A tryptophan stands out among the charged and small nonpolar side chains of this site, offering a broad ring for a binder to lean on. It belongs to the target, an Imm33 domain-containing immunity protein from Micrococcales, of which the sequence here may be one domain.

Target: MTDHLSAPTFVAHAGGAVVSRRILDGTGSIKWLLREEPAHPADSGWRFLSAIDDDEYARDPANMVALDFATVAAIEPAVFSIYHLPVGSDLQLVVENGGRHFLDNITGVELLHPAQGDDQPS

Starting minibinder: ERDWERYLSERDRDFRRARRRRRRRRKEWRRLLYEMLKRQREELVRLYRRLKRSGEASEEELREIEEEIEEIEEAIEWFEENL

Predicted complex (target, then binder):
């Protein structure tokens, strides 16, 4: 039992994601989510871009930052539902009718709804 | 139920183009991850020193932090060799 682990947990559990700085500072919402091949276990492979990022913005590494995955999930908890998806995943997040939906950009099909205990009355 | 085929067709023909573009394939992310690891190491070292000085953490908790610092240091070394 690990009851003494109430101290901060810095265990490398999910690795880091590369994230648009606009997502971090709150001026852009998470929109584009893709998982690339990790180079090292500290790299989750996830790359997140905001809805207002264009190609020029995303090309400049100064506009990007690496954050642990838990930090990204604190900004947008919906990402927990897709964290496990394999390398090669290419998604977009759509917020519609009060719900969050992930669309697979390769197939054009919506992923099955994650558990929606916090967004819809059942 | 949404008609996702119509939705995609109407909203953005560039979804497919964006997914194949270079922004998703940039190799420079190694530098960013390296900097994240250095920030994490610095934070853990400060935490370790504070907890050790204050006596608030058990020996087991301090050992676990040391192990995390060592793992991060190994990752940092890998990135230093592979940037």

All structures and outcomes here come from computation, not experiment. The binder has 83 residues in three helices, with a loop between the first two lying against the target. Each mutant is built from the baseline, the best design so far, and compared with it. Mutations are always in the binder.

## Mutant 1: positions 43 and 75

Glu43→Tyr/Ala75→Gln replaces a helix 2 residue with no steady contact and a helix 3 residue that grazes target His40. Predicted binding is essentially unchanged, so the baseline stays. Although the pose shifts, Tyr43 finds no partner and Gln75 only brushes target Ala42, suggesting that both lie at the margins.

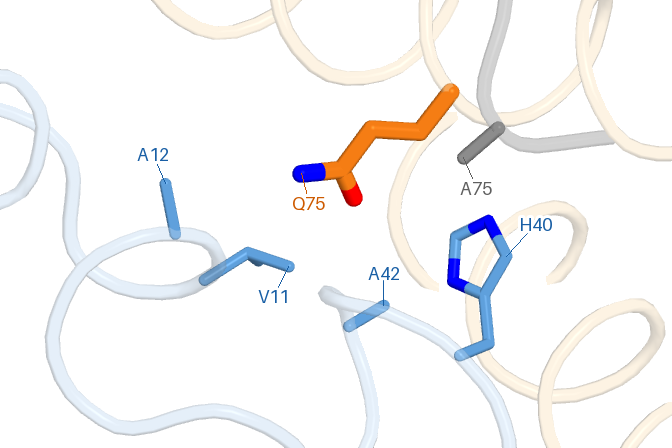
Ala75→Gln near target His40 and Ala42, with the old side chain gray, the new one orange and target residues blue. Only one of the repeated predictions is pictured each time, with dashes for its possible hydrogen bonds; the discussion ignores those that don't recur across predictions.

## Mutant 2: positions 22 and 78

In helix 1, Arg22 lies against the like-charged target Arg59; in helix 3, Trp78 rests on target Ala39 and His40. Arg22→Glu/Trp78→Ala reduces predicted binding and is dropped. Glu22 ends up near target Glu36, trading one repulsion for another, while Ala78 loses the ring's contacts. Either could be responsible.

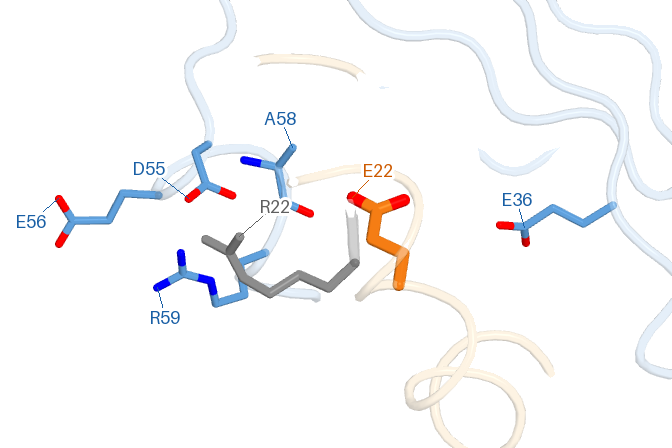
Arg22→Glu near target Glu36 and Arg59.

## Mutant 3: positions 1 and 8

Glu1→Ser/Leu8→Met alters the free N-terminus and a helix 1 residue touching target Gly108. Predicted binding improves, and this becomes the baseline. Ser1 stays free, but in a shifted pose Met8 reaches target Leu103, Asn105 and Gly108. Its longer, flexible chain may fit this patch better.

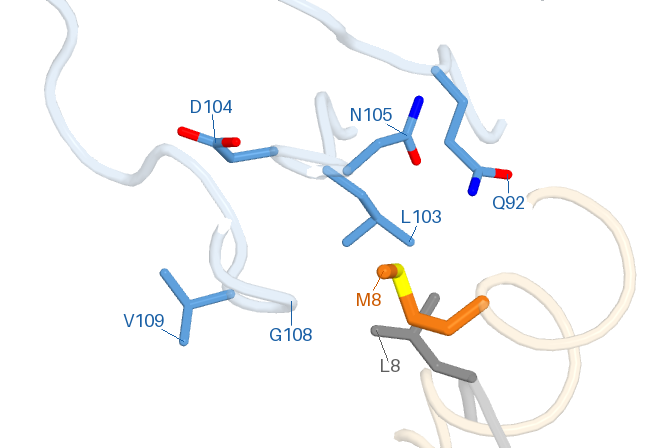
Leu8→Met beside target Leu103, Asn105 and Gly108.

## Mutant 4: positions 8, 26 and 36

Met8→Leu/Arg26→Gln/Met36→Gln undoes that methionine, replaces a loop arginine touching target Glu37, and changes a helix 2 residue covering target Gly16, Ala66 and Leu67. Predicted binding is reduced, and the baseline stands. Leu8 keeps only target Asn105, Gln26 touches nothing, and Gln36 loses target Gly16. A polar amide probably suits that nonpolar patch poorly, though all three positions give up contact.

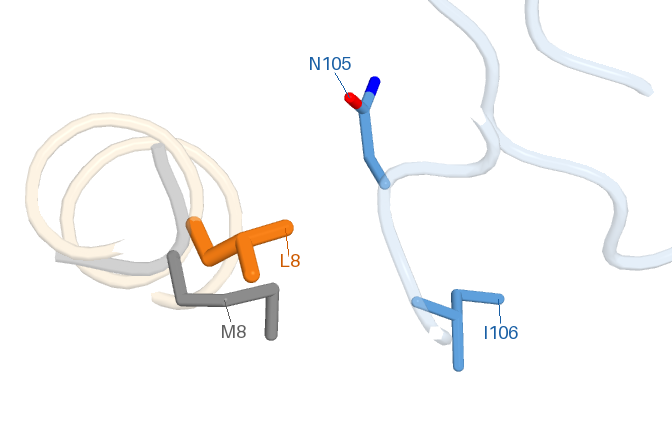
Met8→Leu near target Asn105 and Ile106, with the old binder laid onto the new pose.

## Mutant 5: positions 4, 32 and 40

Next comes Trp4→Arg/Leu32→Glu/Gln40→Asn. Trp4, in helix 1, contacts target Val94, His101, Leu103 and Glu110. In helix 2, Leu32 sits on target Met64 and Val65, and Gln40 grazes target Asp68. The mutant improves predicted binding and is carried forward.

Arg4 has no steady partner and Glu32 touches only lightly, but Asn40 hydrogen-bonds to target Asp68. The pose also shifts, pairing binder Asp14 with target Lys31. These polar gains may outweigh the lost nonpolar packing.

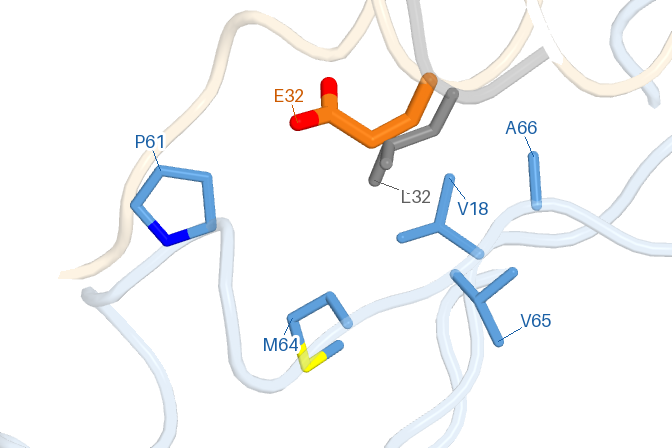
Leu32→Glu near target Pro61, Met64, Val65 and Ala66.

## Mutant 6: positions 4, 33 and 36

Arg4→Trp/Leu33→Phe/Met36→Phe puts rings at the idle position 4 and in helix 2, where Leu33 meets target Asp43 and Ala66 and Met36 covers target Gly16, Ala66 and Leu67. Predicted binding falls, so none is kept. Trp4 makes little contact, and both phenylalanines touch more residues, yet the salt bridge from binder Asp14 disappears. Rigid rings may seat the helix less well.

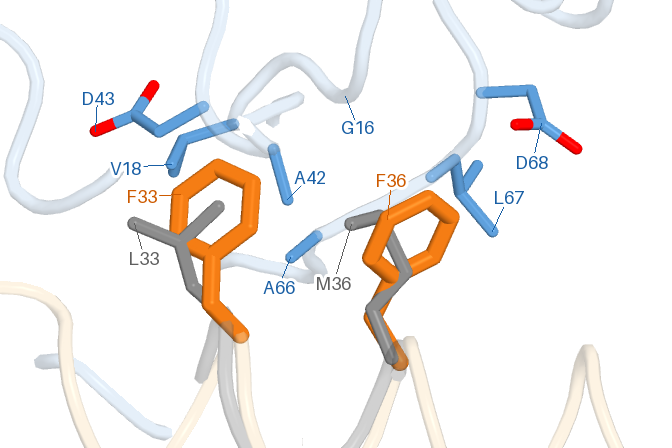
Leu33→Phe and Met36→Phe over target Gly16, Val18, Asp43, Ala66 and Leu67.

## Mutant 7: positions 14, 22 and 25

Binder Asp14, Arg22 and the loop's Arg25 now form salt bridges with target Lys31, Asp90 and Glu36, respectively; Asp14 also touches the site's tryptophan, target Trp32. With Asp14→Tyr/Arg22→Leu/Arg25→Lys, predicted binding is reduced and the baseline holds. The pose shifts, leaving Tyr14 free, Leu22 on target Asp55 and Lys25 on target Arg59. Binder Arg23 takes over target Asp90, apparently not enough to replace three broken pairs.

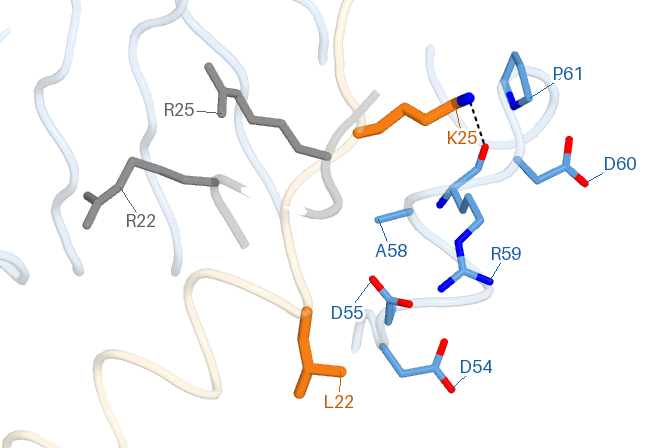
Arg22→Leu and Arg25→Lys near target Asp55 and Arg59, with the old binder laid onto the new pose.

## Mutant 8: positions 22, 27 and 79

Arg22→Lys/Lys27→Val/Phe79→Leu changes the partner of target Asp90, a loop residue grazing target Glu36, and a helix 3 ring on target His40. Predicted binding is greatly reduced, and the mutant is discarded. Leu79 keeps its contact, but Lys22 and Val27 have none in the shifted pose. Charge alone may not suffice at 22, since lysine lacks arginine's reach and forked hydrogen-bonding tip.

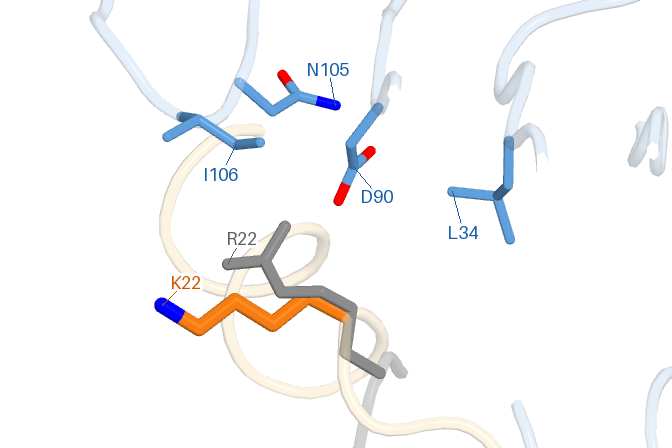
Arg22→Lys near target Asp90, Asn105 and Ile106.

## Mutant 9: positions 27, 29 and 79

Lys27→Val/Trp29→Tyr/Phe79→Tyr revisits two of those positions, by target Glu36 and His40, and adds the loop tryptophan nestled among target Val18, Arg47, Pro61 and Met64. Predicted binding is improved, giving a new baseline. Both tyrosines retain their predecessors' partners, and the pose shifts so that Val27 lies on target Arg59 and Pro61. Valine made no such contact in the previous mutant, so its fit probably depends on the accompanying residues.

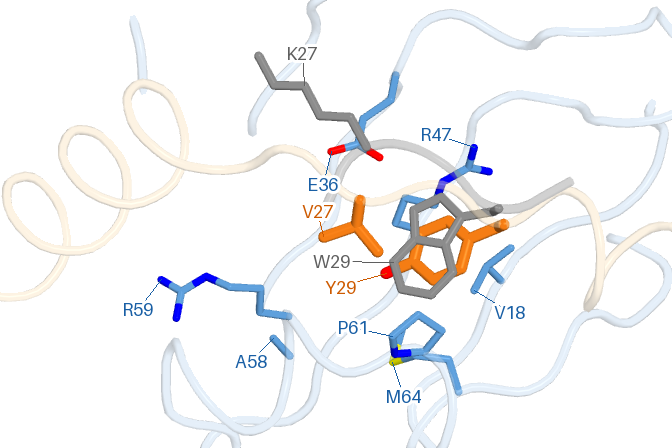
Trp29→Tyr and Lys27→Val among target Val18, Arg47, Arg59, Pro61 and Met64.

## Mutant 10: positions 7, 29 and 33

Tyr7→Lys/Tyr29→Val/Leu33→His replaces a helix 1 residue skimming target Glu96, the ring in the pocket by target Val18, and the leucine on target Asp43 and Ala66. Predicted binding drops sharply, with no reliable pose, and the baseline is retained. Valine is probably too short for the pocket, though polar His33 could also contribute.

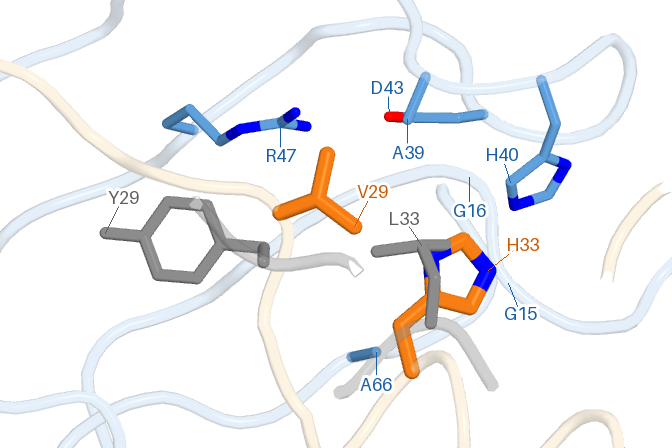
Leu33→His and Tyr29→Val with target Gly16, Asp43, Arg47 and Ala66.

## Mutant 11: positions 25, 32 and 64

Arg25 pairs with target Glu36, touches target Leu34 and hydrogen-bonds to the backbone of target Ala58, but sits near target Arg47. Glu32 grazes target Pro61, Met64 and Ala66, while Glu64 in helix 3 is free. Arg25→Asp/Glu32→Thr/Glu64→Met leaves predicted binding about the same and is not adopted. Asp25 and Met64 touch nothing, and Thr32 settles on target Val65 and Ala66. That packing, with relief of the arginine repulsion, may offset the lost bonds.

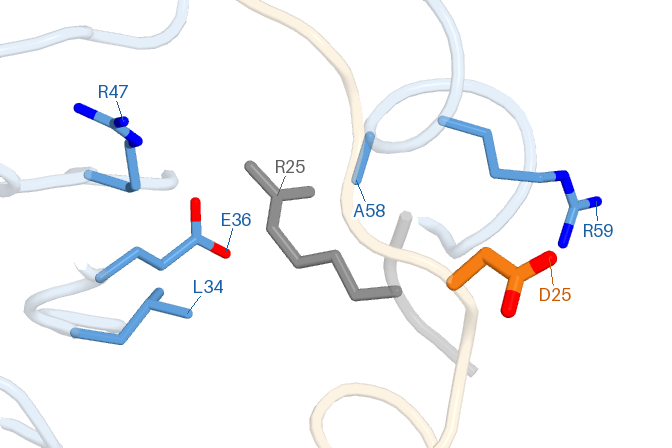
Arg25→Asp near target Leu34, Glu36, Arg47 and Ala58.

## Mutant 12: positions 11, 18 and 29

In helix 1, Arg11 brushes target Leu103 and Gly108, and Ala18 touches target Asn105; Tyr29 occupies its pocket. Arg11→Leu/Ala18→Trp/Tyr29→Asp causes a large reduction in predicted binding and is rejected. No pose can be trusted. Aspartate would put a small, charged group in a largely nonpolar pocket, and Trp18 might crowd the target.

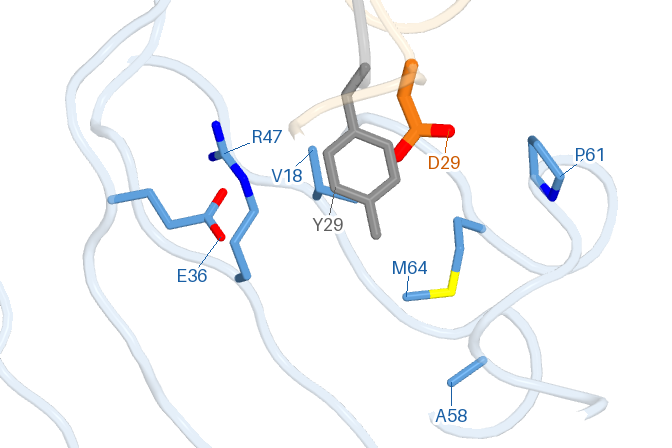
Tyr29→Asp with target Val18, Arg47, Pro61 and Met64.

## Mutant 13: positions 11, 30 and 75

Arg11→Lys/Arg30→Lys/Ala75→Met changes light contacts at 11 (target Leu103, Gly108) and 75 (target His40, Ala42), plus a helix 2 arginine on target Ala39. Predicted binding is reduced, leaving the baseline in place. Met75 packs against target Ala42, but Lys30 loses contact. Lys11 hydrogen-bonds to target Gln92 while approaching target Lys31, a like charge that may explain why binder Asp14 loses its salt bridge.

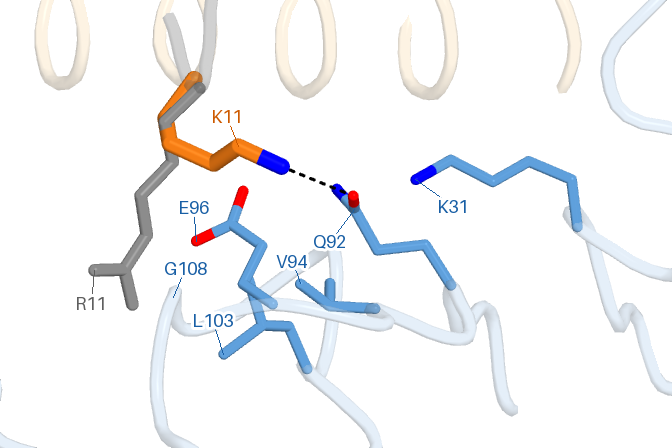
Arg11→Lys near target Lys31, Gln92 and Leu103.

## Mutant 14: positions 44, 47 and 71

Of the residues in Leu44→Ile/Leu47→His/Glu71→Lys, only Leu47 in helix 2 has a steady partner, target Ala7. There is no appreciable change in predicted binding or any change of baseline. None of the new side chains engages the target, so this edge contact seems dispensable.

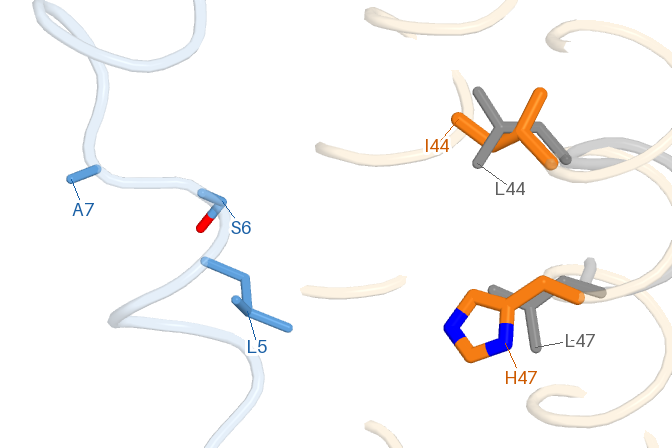
Leu47→His and Leu44→Ile near target Leu5, Ser6 and Ala7.

## Mutant 15: positions 27, 29 and 33

Val27→Ala/Tyr29→Pro/Leu33→Tyr alters the contact with target Arg59 and Pro61, the pocket ring, and the contact with target Asp43 and Ala66. Predicted binding is far lower, no dependable pose emerges, and the mutant is set aside. Proline likely underfills the pocket and constrains the loop. Every mutant lacking an aromatic residue at 29 has lost its pose, though always alongside other mutations.

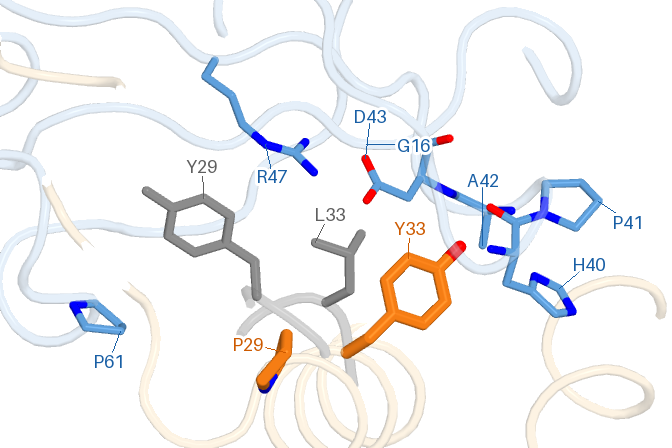
Leu33→Tyr and Tyr29→Pro near target Asp43, Arg47 and Pro61, with the mutant laid onto the earlier design's pose.

## Mutant 16: positions 32 and 64

Glu32→Asp/Glu64→Asp shortens two acidic residues, the first lightly touching target Pro61, Met64 and Ala66, the second free. Predicted binding is greatly reduced, and neither is kept. The contacts are the same and do not explain this. Aspartate's poor helix-forming tendency is one possibility.

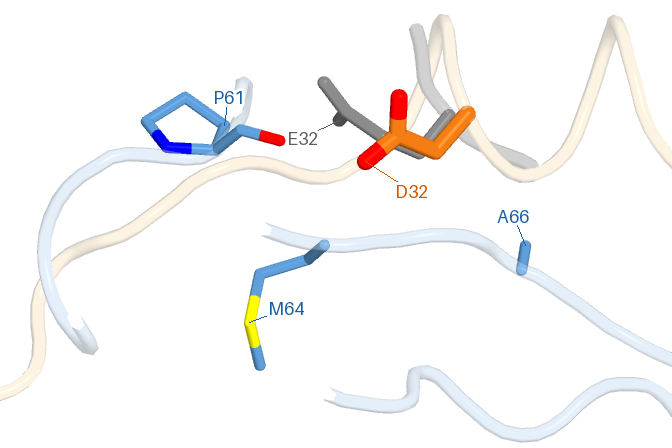
Glu32→Asp beside target Pro61, Met64 and Ala66.

## Mutant 17: positions 11, 32 and 79

Arg11→Lys/Glu32→Asp/Tyr79→Phe changes the light contacts near target Leu103 and Pro61, and the ring on target His40. A steep fall in predicted binding leaves the baseline as it is. The contacts hardly differ and offer no explanation. Asp32, shared with the previous mutant, is the main suspect but is never tested alone.

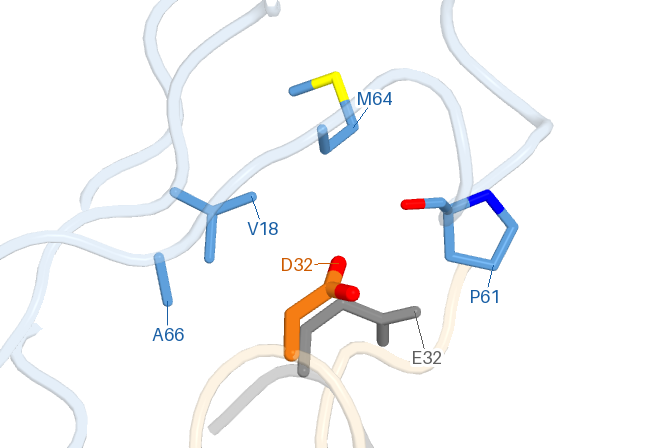
Glu32→Asp near target Val18, Pro61, Met64 and Ala66.

## Mutant 18: positions 7, 30 and 47

Tyr7→Glu/Arg30→Gly/Leu47→Tyr replaces residues touching target Glu96, Ala39 and Ala7, respectively. Predicted binding is reduced, so the mutations are dropped. Glu7 and Tyr47 are free, Gly30 just reaches target His40, and binder Asn40 loses its hydrogen bond. Glycine may loosen the start of helix 2, besides removing a contact that Lys30 also lacked.

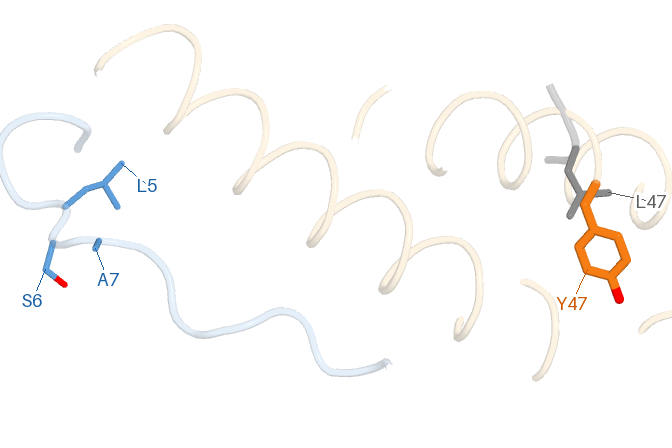
Leu47→Tyr near target Leu5, Ser6 and Ala7.

## What this target wants

The best design is mutant 9, which also carries the mutations of mutants 3 and 5. Its predicted binding is greatly improved over the start, with a confidently modelled interface.

Final sequence: SRDRERYMSERDRDFRRARRRRRRRRVEYRRELYEMLKRNREELVRLYRRLKRSGEASEEELREIEEEIEEIEEAIEWYEENL

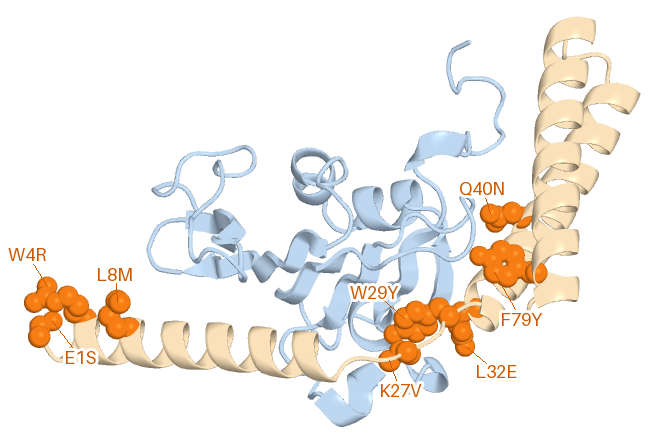
The final complex, with the target pale blue, the binder pale orange and side chains that differ from the start as orange spheres.

Because the mutations came in groups, each preference is an inference. The predictions favor an aromatic residue at binder position 29, among target Val18, Arg47, Pro61 and Met64, with valine nearby at 27. Along helix 2 they favor nonpolar, non-aromatic Leu33 and Met36 around target Ala66, Arg30 on target Ala39, and Asn40 bonding to target Asp68.

On helix 1, the favored pattern is complementary charge: Asp14 for target Lys31, Arg20 for target Asp55 and Arg22 for target Asp90. Binder Arg17 and Arg21 lie on target Trp32, and Phe15 covers target Leu103. Helix 3 supplies the rings of Trp78 and Tyr79 around target His40. Binder positions 43, 44 and 71 appear tolerant, and even the well-connected Arg25 can be replaced in one combination.

The predictions argue against small or non-aromatic residues at 29, rings at 33 and 36, and aspartate at 32. They also discourage swapping arginine for lysine at 11, 22 or 30, even though the charge is preserved.